Engineer: The site features a loop phenylalanine among helices rich in charged side chains. The target is a GNAT domain toxin from Corynebacterium durum, and the binder is an antibody Fv, numbered sequentially along each chain.

Target: MMPPWSTVELISADHQCDSFTSGVESGIDDWFKKAALNEQLNHRTSTWVCRDDSGKIIAFFSLCTVVCDLSNASKRHQKSLCGQGTTMAPATLLAKMGVHREFQGKGLGRALVLEAFRQATTAADQVACRLLVVDALTDDLVPFYERMFFTRIGQQRRLMMKMSKAREIIRAVDGSN

Starting Fv: VH: QVQLQESGPGLVAPSQSLSITCTVSGFSLDNETINWVRQPPGKGLEWLGMIISGFGASYNSALKSRLSISKDNSKSQVFLKMNSLHTDDTARYYCARSDDDGADYWGQGTTVTVSS VL: DIVLTQSPASLSASVGETVTITCRASGNVKKYLAWYQQKQGKSPQLLVYYASNLADGVPSRFSGSGSGTQYSLKINSLQPDDFGSYYCQHSSSSLDTFGGGTKLEIK

Backbone model:
């Protein structure tokens, strides 16, 4: 199924962010409307907006860099992802994401995470990063991220995956079309 | 414990289709990648394709027009189908679970002979 | 598509010797390269992943190295159980592929 958006672009002053609402009371809408552009312009968090042909913002996601503690991850993940003498690894964080409430319940969360995979893997080709992480807002979201091949770090709401798995998923999705 | 087991037809005539079933146990297919690999007698390993649960399949480009990989999570089974068989398709066929690091669990393989 | 070229295609060695098998890629595989051992009549077994990480249970006399287009598997102090075939594999592009294999025989 194709997503209802035709463009995926970095946020800019030209985007009409004020009309966006996810309807979630978590502060994500306020962050998107009031902070996301400034965070982009100051190079702290990069935000992409997904728009339809009319220019309406259907969804957004944000990426930034973090250092992630893998001490509660499997020993195989630690061996693969951490440098010698540490359990800390550099990571790309899927920091924020939202879908306009008029488009919710239609499987667009999956499509949005796939867009995030495309941007995260592209960035990792230029600045070395082997780890992608997300913080589930609620426990109810954990199964959704697990279906996207994220794995809990221990019992936390932070989930992780290898950047190479995101590349494999994108290859499979593109090869199926 | 993680196990994979292939089962196939053994002997198949040229121009017919091949169907092989990989039955897995000790893990769920819901969040896994399963590969198909073959090995002709006395020759090396050839990757055929993979299926990533929820995201579809990808295939060896030289064989893509003849291959189909599918699964049934409720039966813990992954299926390989290959059409328009040639005698060169005679091989031992393996299924293997992998992550991006490599295939760490392999089935025993099943031999398929394509002969008239 | 990336082609992997293994050398040598076959190798004879004695127990206790050290051998090196090479794998050259036609393009940069960014260390997404694995090594497998296959004994006669058996399924392949993963030895090395991400160019240099040993899989669980693999003896430390095995080591992998390399980056970019050039990769090696080294086996120190060969044991009788080490004889068989060795394959490299990459997964860095849209098509996985195996090298042609190296048969390691006892002298």
């Amino acid at each position: 199924m194709m997503p209802p958006w035709s463009t995926v672009e970095l946020i800019s002053a030209d985007h009409q962010c004020d009309s966006f609402t996810s309807g979630v009371e978590s502060g994500i809408d306020d962050w998107f409307k009031k902070a996301a552009l400034n965070e982009q312009l100051n190079h702290r968090t990069s935000t992409w907006v997904c728009r339809d042909d009319s220019g309406k913002i259907i969804a957004f996601f944000s990426l930034c860099t973090v250092v992630c503690d893998l001490s509660n991850a499997s020993k195989r993940h630690q061996k693969s992802l951490c440098g010698q003498g540490t359990t800390m690894a550099p990571a790309t964080l899927l920091a924020k994401m939202g879908v306009h409430r008029e488009f919710q319940g239609k499987g667009l969360g999956r499509a949005l995470v796939l867009e995030a995979f495309r941007q995260a893997t592209t960035a990792a080709d230029q600045v070395a990063c082997r780890l992608l992480v997300v913080d589930a807002l609620t426990d109810d979201l954990v199964p959704f991220y697990e279906r996207m091949f994220f794995t809990r770090i221990g019992q936390q709401r932070r989930l992780m995956m290898k950047m190479s798995k995101a590349r494999e998923i994108i290859r499979a999705v593109d090869g199926s079309n | 414990q993680v196990q994979l087991q292939e089962s196939g037809p053994g002997l198949v005539a040229p121009s017919q289709s091949l169907s092989i079933t990989c039955t897995v146990s000790g893990f769920s297919l819901d969040n896994e990648t399963i590969n198909w690999v073959r090995q002709p007698p006395g020759k090396g390993l050839e990757w055929l394709g993979m299926i990533i649960s929820g995201f579809g399949a990808s295939y060896n480009s030289a064989l893509k027009s003849r291959l189909s990989i599918s699964k049934d999570n409720s039966k813990s089974q992954v299926f390989l189908k290959m059409n328009s068989l040639h005698t060169d398709d005679t091989a031992r066929y393996y299924c293997a679970r992998s992550d991006d690091d490599g295939a760490d669990y392999w089935g025993q393989g099943t031999t398929v002979t394509v002969s008239s | 598509d990336i082609v992997l070229t293994q050398s040598p295609a076959s190798l004879s060695a004695s127990v206790g010797e050290t051998v090196t098998i090479t794998c050259r890629a036609s393009g940069n595989v960014k260390k997404y390269l694995a090594w497998y051992q296959q004994k006669q009549g058996k399924s392949p077994q993963l030895l090395v992943y991400y160019a240099s990480n040993l899989a669980d249970g693999v003896p430390s006399r095995f080591s992998g190295s390399g980056s970019g287009t050039q990769y090696s598997l080294k086996i120190n102090s060969l044991q009788p159980d080490d004889f068989g075939s060795y394959y490299c594999q990459h997964s860095s592009s849209s098509l996985d592929t195996f090298g042609g294999g190296t048969k390691l025989e006892i002298k």

Analyst: That phenylalanine is target F149. All structures and binding verdicts here come from computation, not measurement.

Engineer: The first swap is heavy F55L, in CDR-H2. F55 rests against target R110, L114, M148, F149, I169 and V173. Is the variant better or worse?

Analyst: Far worse; predicted binding drops, and no reliable pose emerges. Leucine is hydrophobic too, but probably lacks the broad ring needed to fill this pocket.

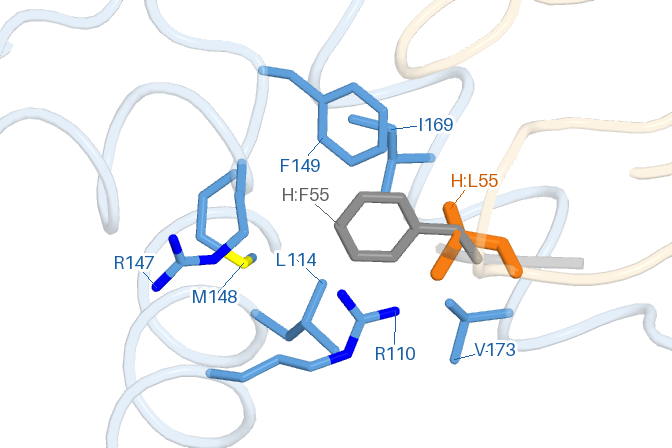
Heavy F55L near target L114, F149 and I169, with the old side chain gray, the new orange and target residues blue. Dashes in these pictures mark polar contacts in a single prediction; the text goes by what most predictions agree on, which may be fewer bonds.

Engineer: Do heavy A57T and light L95Q favor binding? A57 grazes target A172 and S176, while L95 has no consistent contact.

Analyst: They favor it, in the prediction, so this variant becomes the parent, the design to beat. T57 also brushes target G175, and Q95 makes no lasting contact. Heavy T33 gains a hydrogen bond to target E168, and light D56 a salt bridge to K79. The benefit may be indirect, and neither swap can be credited alone.

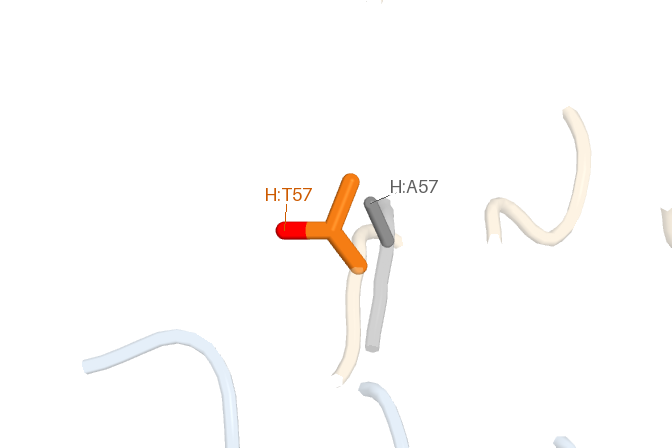
Heavy A57T, with no target residue near enough to draw.

Engineer: With heavy G56Y and D99T, would binding stay the same? G56 skims target A172, and D99, in CDR-H3, pairs with target K162.

Analyst: No, predicted binding falls sharply. Y56 presses against target L114, F149, I169 and V173, but the pose shifts, heavy F55 loses L114, and T99 gives up the salt bridge. Crowding of the pocket, the lost charge or both could be responsible.

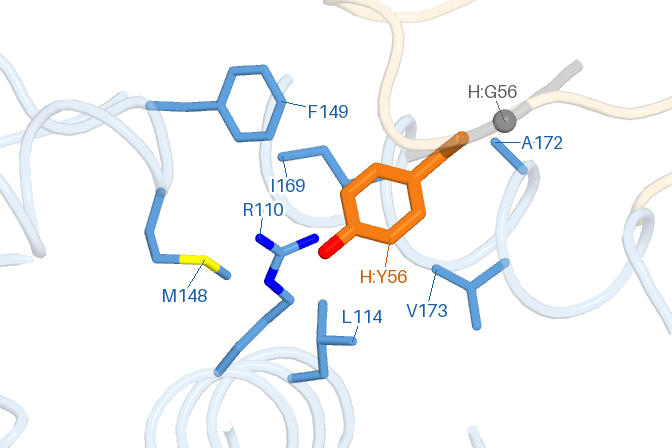
Heavy G56Y with target L114, F149, I169 and V173.

Engineer: Is light S91W worth ordering over the parent? This CDR-L3 serine has a backbone hydrogen bond with target R171.

Analyst: It is predicted to bind worse. W91 bonds to target E168 instead, while heavy T33 and M50 lose their hold on E168. The bulky ring seems to displace useful neighbors.

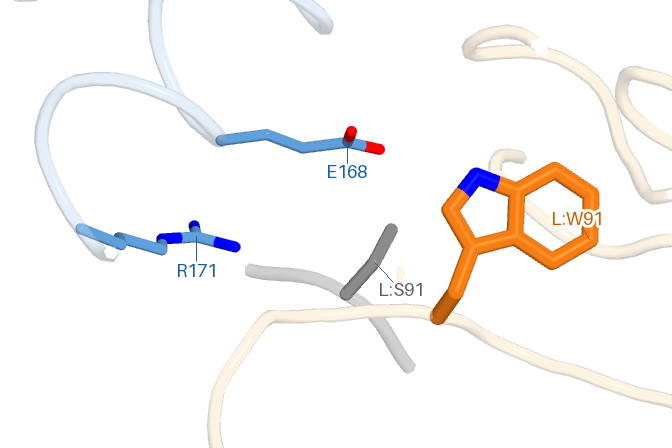
Light S91W with target E168 and R171.

Engineer: Heavy D104 forms a salt bridge with target R76, and light K30 with target D125. Do heavy D104L and light K30N help or hurt?

Analyst: They hurt modelled binding. Neither neutral replacement keeps a stable contact. Heavy D99 picks up R76, but that apparently cannot offset the lost charge pairs, whose separate costs are unknown.

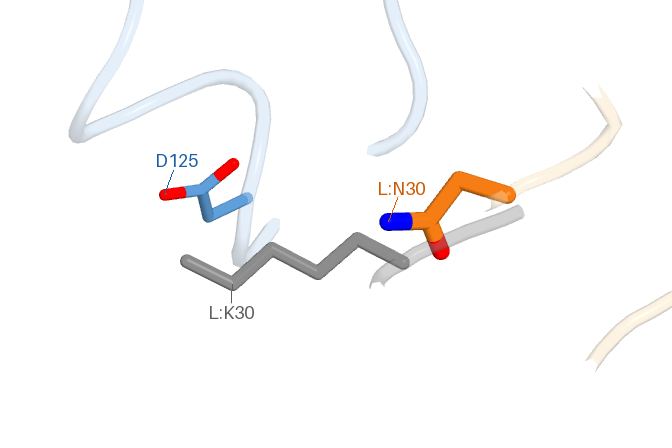
Light K30N with target D125.

Engineer: Light S94 only brushes target R171. Would S94F leave binding unchanged?

Analyst: No, computed binding decreases greatly, with no dependable pose. A faint contact need not mean spare room: the ring may not fit against this helix.

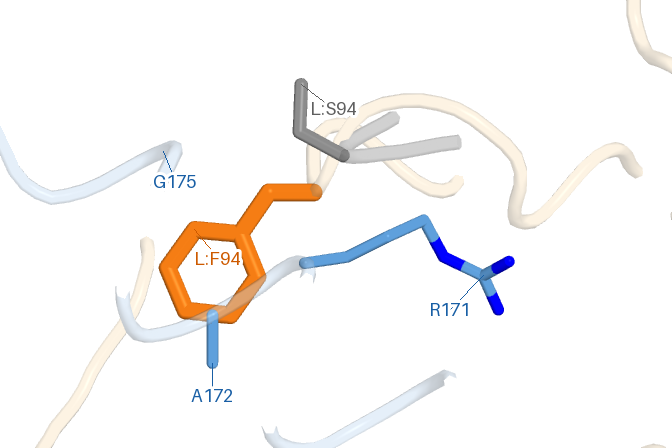
Light S94F with target R171, A172 and G175.

Engineer: Heavy N31, in CDR-H1, lies against target F149, and light Y32, in CDR-L1, against target S164 and R167. How does heavy N31F with light Y32M compare?

Analyst: Much worse, by prediction. F31 leaves F149 for target E146 and R147, and M32 only grazes the tyrosine's partners. Either loss of packing could contribute.

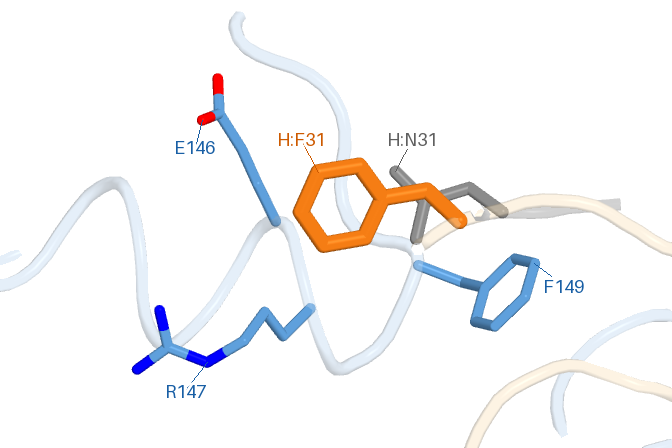
Heavy N31F with target E146, R147 and F149.

Engineer: Does heavy N31Y alone, at that same contact with target F149, favor binding?

Analyst: It disfavors predicted binding. Y31 likewise moves to target E146 and R147. Both rings abandon F149, suggesting that a compact side chain fits here better.

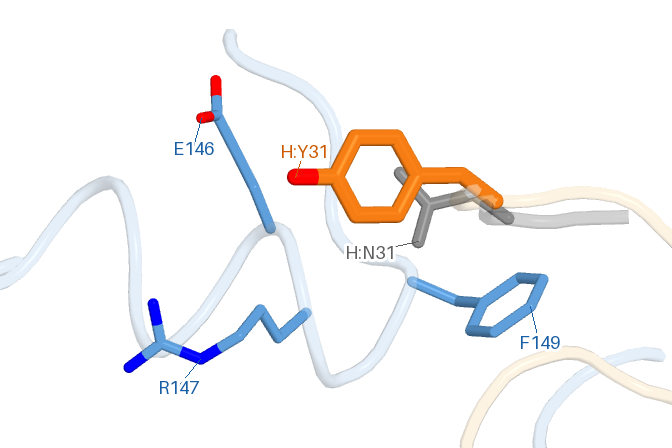
Heavy N31Y with target E146, R147 and F149.

Engineer: If light S92H were the only difference, would binding hold steady? S92 is in faint contact with target R171.

Analyst: No, it is expected to decrease. H92 settles against target R167, while light Y32 loses that residue and heavy T33 loses target E168. The new contact seems to come at the expense of existing ones.

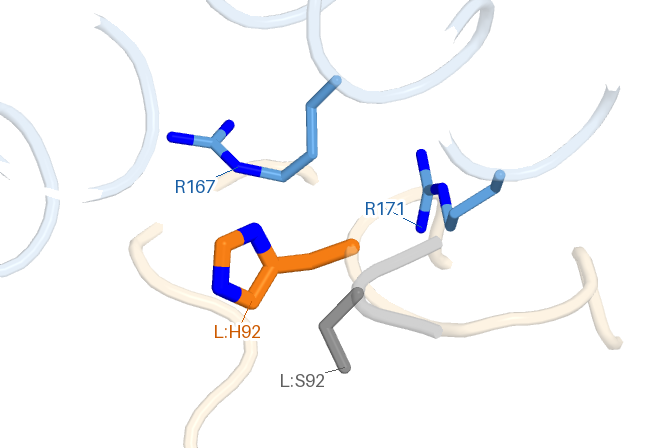
Light S92H with target R167 and R171.

Engineer: Heavy G54 has a backbone hydrogen bond with target R110. Is G54Y better or worse?

Analyst: Predicted binding is far worse, and the pose becomes uncertain. Glycine probably allows a close approach or a backbone turn that tyrosine cannot.

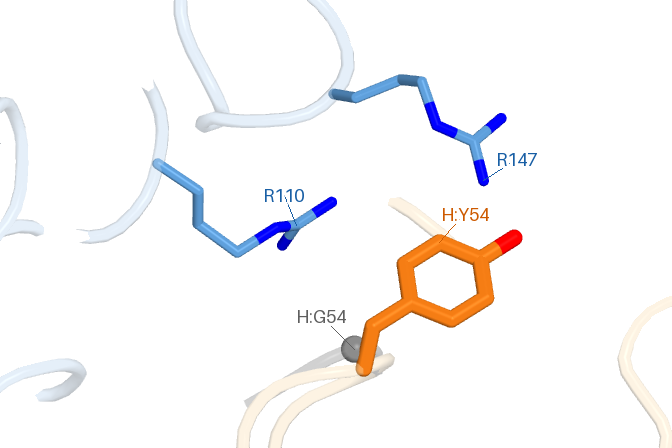
Heavy G54Y with target R110 and R147.

Engineer: Heavy D101 pairs with target R130 and K162, and light S93 has a backbone hydrogen bond with target R171. Do heavy D101E and light S93D favor binding?

Analyst: They disfavor it in the model. E101 keeps its salt bridges and adds a hydrogen bond to target S80. D93 hardly reaches R171, whose backbone bond passes to light S92, and light Y32 loses target R167. An acid near an arginine guarantees no salt bridge, though the blame cannot be divided between the swaps.

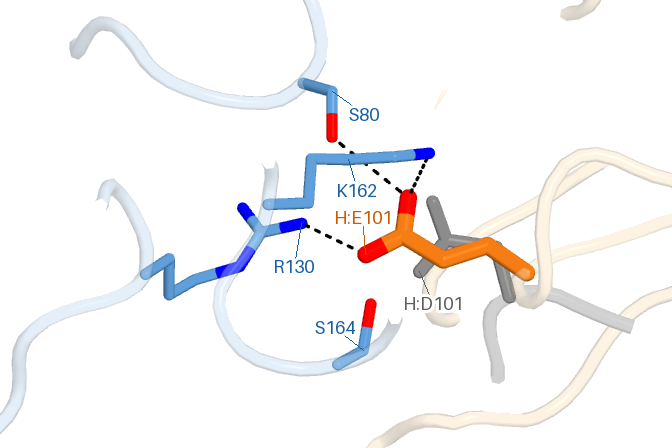
Heavy D101E with target S80, R130 and K162.

Engineer: Heavy D99 has that salt bridge to target K162. Would binding remain the same with D99E?

Analyst: No, predicted binding increases greatly, making this the new parent. E99 keeps the bridge. Heavy N31 gains a backbone hydrogen bond with target K165, and heavy M50 trades target E168 for R171 and A172, although some other contacts go. The longer acid may let neighboring loops settle better while preserving the charge pair that threonine loses.

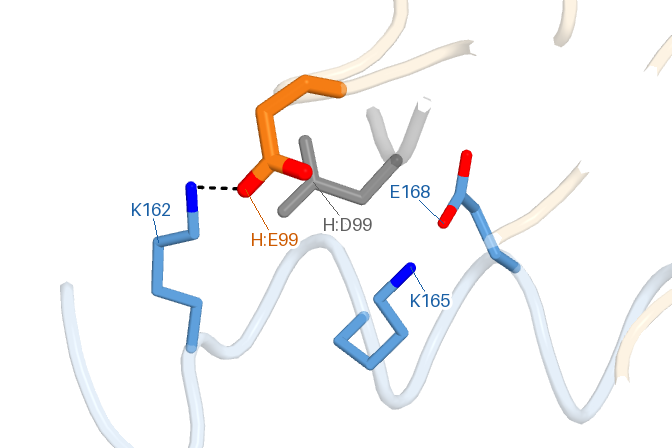
Heavy D99E with target K162, K165 and E168.

Engineer: Should I order heavy F55H with light Y32R? F55 occupies the pocket by target F149, and Y32 now hydrogen-bonds to target D125 and lies against R167.

Analyst: Predicted binding drops steeply, leaving no credible pose. Histidine is smaller and more polar than phenylalanine, and arginine might repel R167. The first fits the leucine result, but neither swap is tested alone.

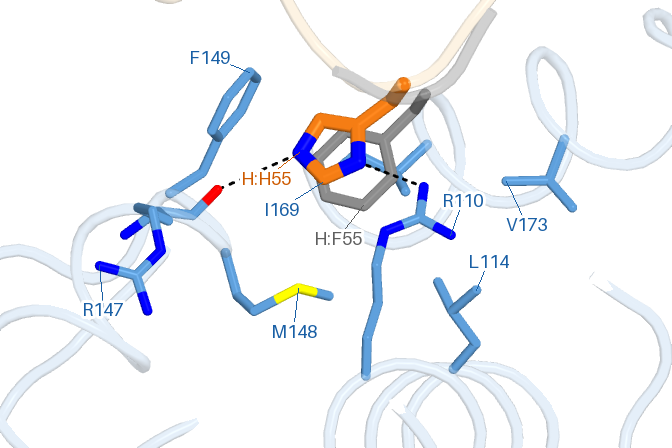
Heavy F55H with target L114, M148, F149 and I169.

Engineer: Heavy I52 sits against target F149, and light S93 retains its backbone bond with target R171. Do heavy I52L and light S93Q favor or disfavor binding?

Analyst: Neither, it seems; predicted binding is about the same, so the parent stays. L52 adds packing against target E168, I169 and A172, and Q93 keeps the backbone bond. Heavy M50, heavy S98 and light S91 lose contacts, perhaps cancelling the gains.

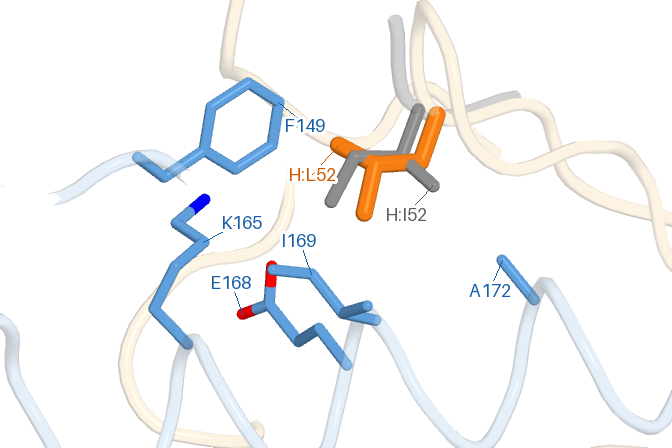
Heavy I52L with target F149, E168, I169 and A172.

Engineer: Which design comes out best?

Analyst: The one carrying heavy A57T, heavy D99E and light L95Q. It is predicted to bind far better than the start, with a confidently modelled interface.

Final Fv: VH: QVQLQESGPGLVAPSQSLSITCTVSGFSLDNETINWVRQPPGKGLEWLGMIISGFGTSYNSALKSRLSISKDNSKSQVFLKMNSLHTDDTARYYCARSEDDGADYWGQGTTVTVSS VL: DIVLTQSPASLSASVGETVTITCRASGNVKKYLAWYQQKQGKSPQLLVYYASNLADGVPSRFSGSGSGTQYSLKINSLQPDDFGSYYCQHSSSSQDTFGGGTKLEIK

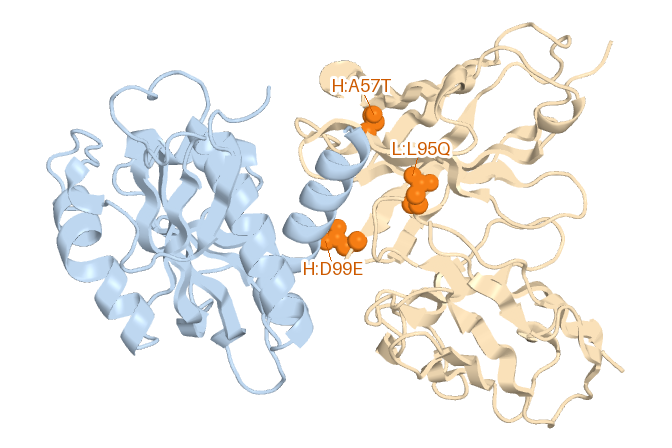
The final complex, with the target pale blue, the binder pale orange and side chains differing from the start as orange spheres.

Engineer: So what does this target want from a binder?

Analyst: The predictions favor phenylalanine at heavy 55, filling the hydrophobic pocket around target F149, with glycines at heavy 54 and probably 56, a compact residue at heavy 31, and an aliphatic one at heavy 52.

They also favor complementary charges. CDR-H3 acids meet the target's basic residues: heavy E99, the clearest single gain, pairs with K162, D100 with R130 and K162, and D101 with R167 and R171. Light K30 and Y32 engage target D125, though their evidence comes from paired swaps. Light 91, 92 and 94 do best as small serines beside the helix bearing target R171.

Avoid shrinking the pocket's ring, removing charge pairs, or forcing aromatics into those small positions, where any new contacts tend to cost existing ones.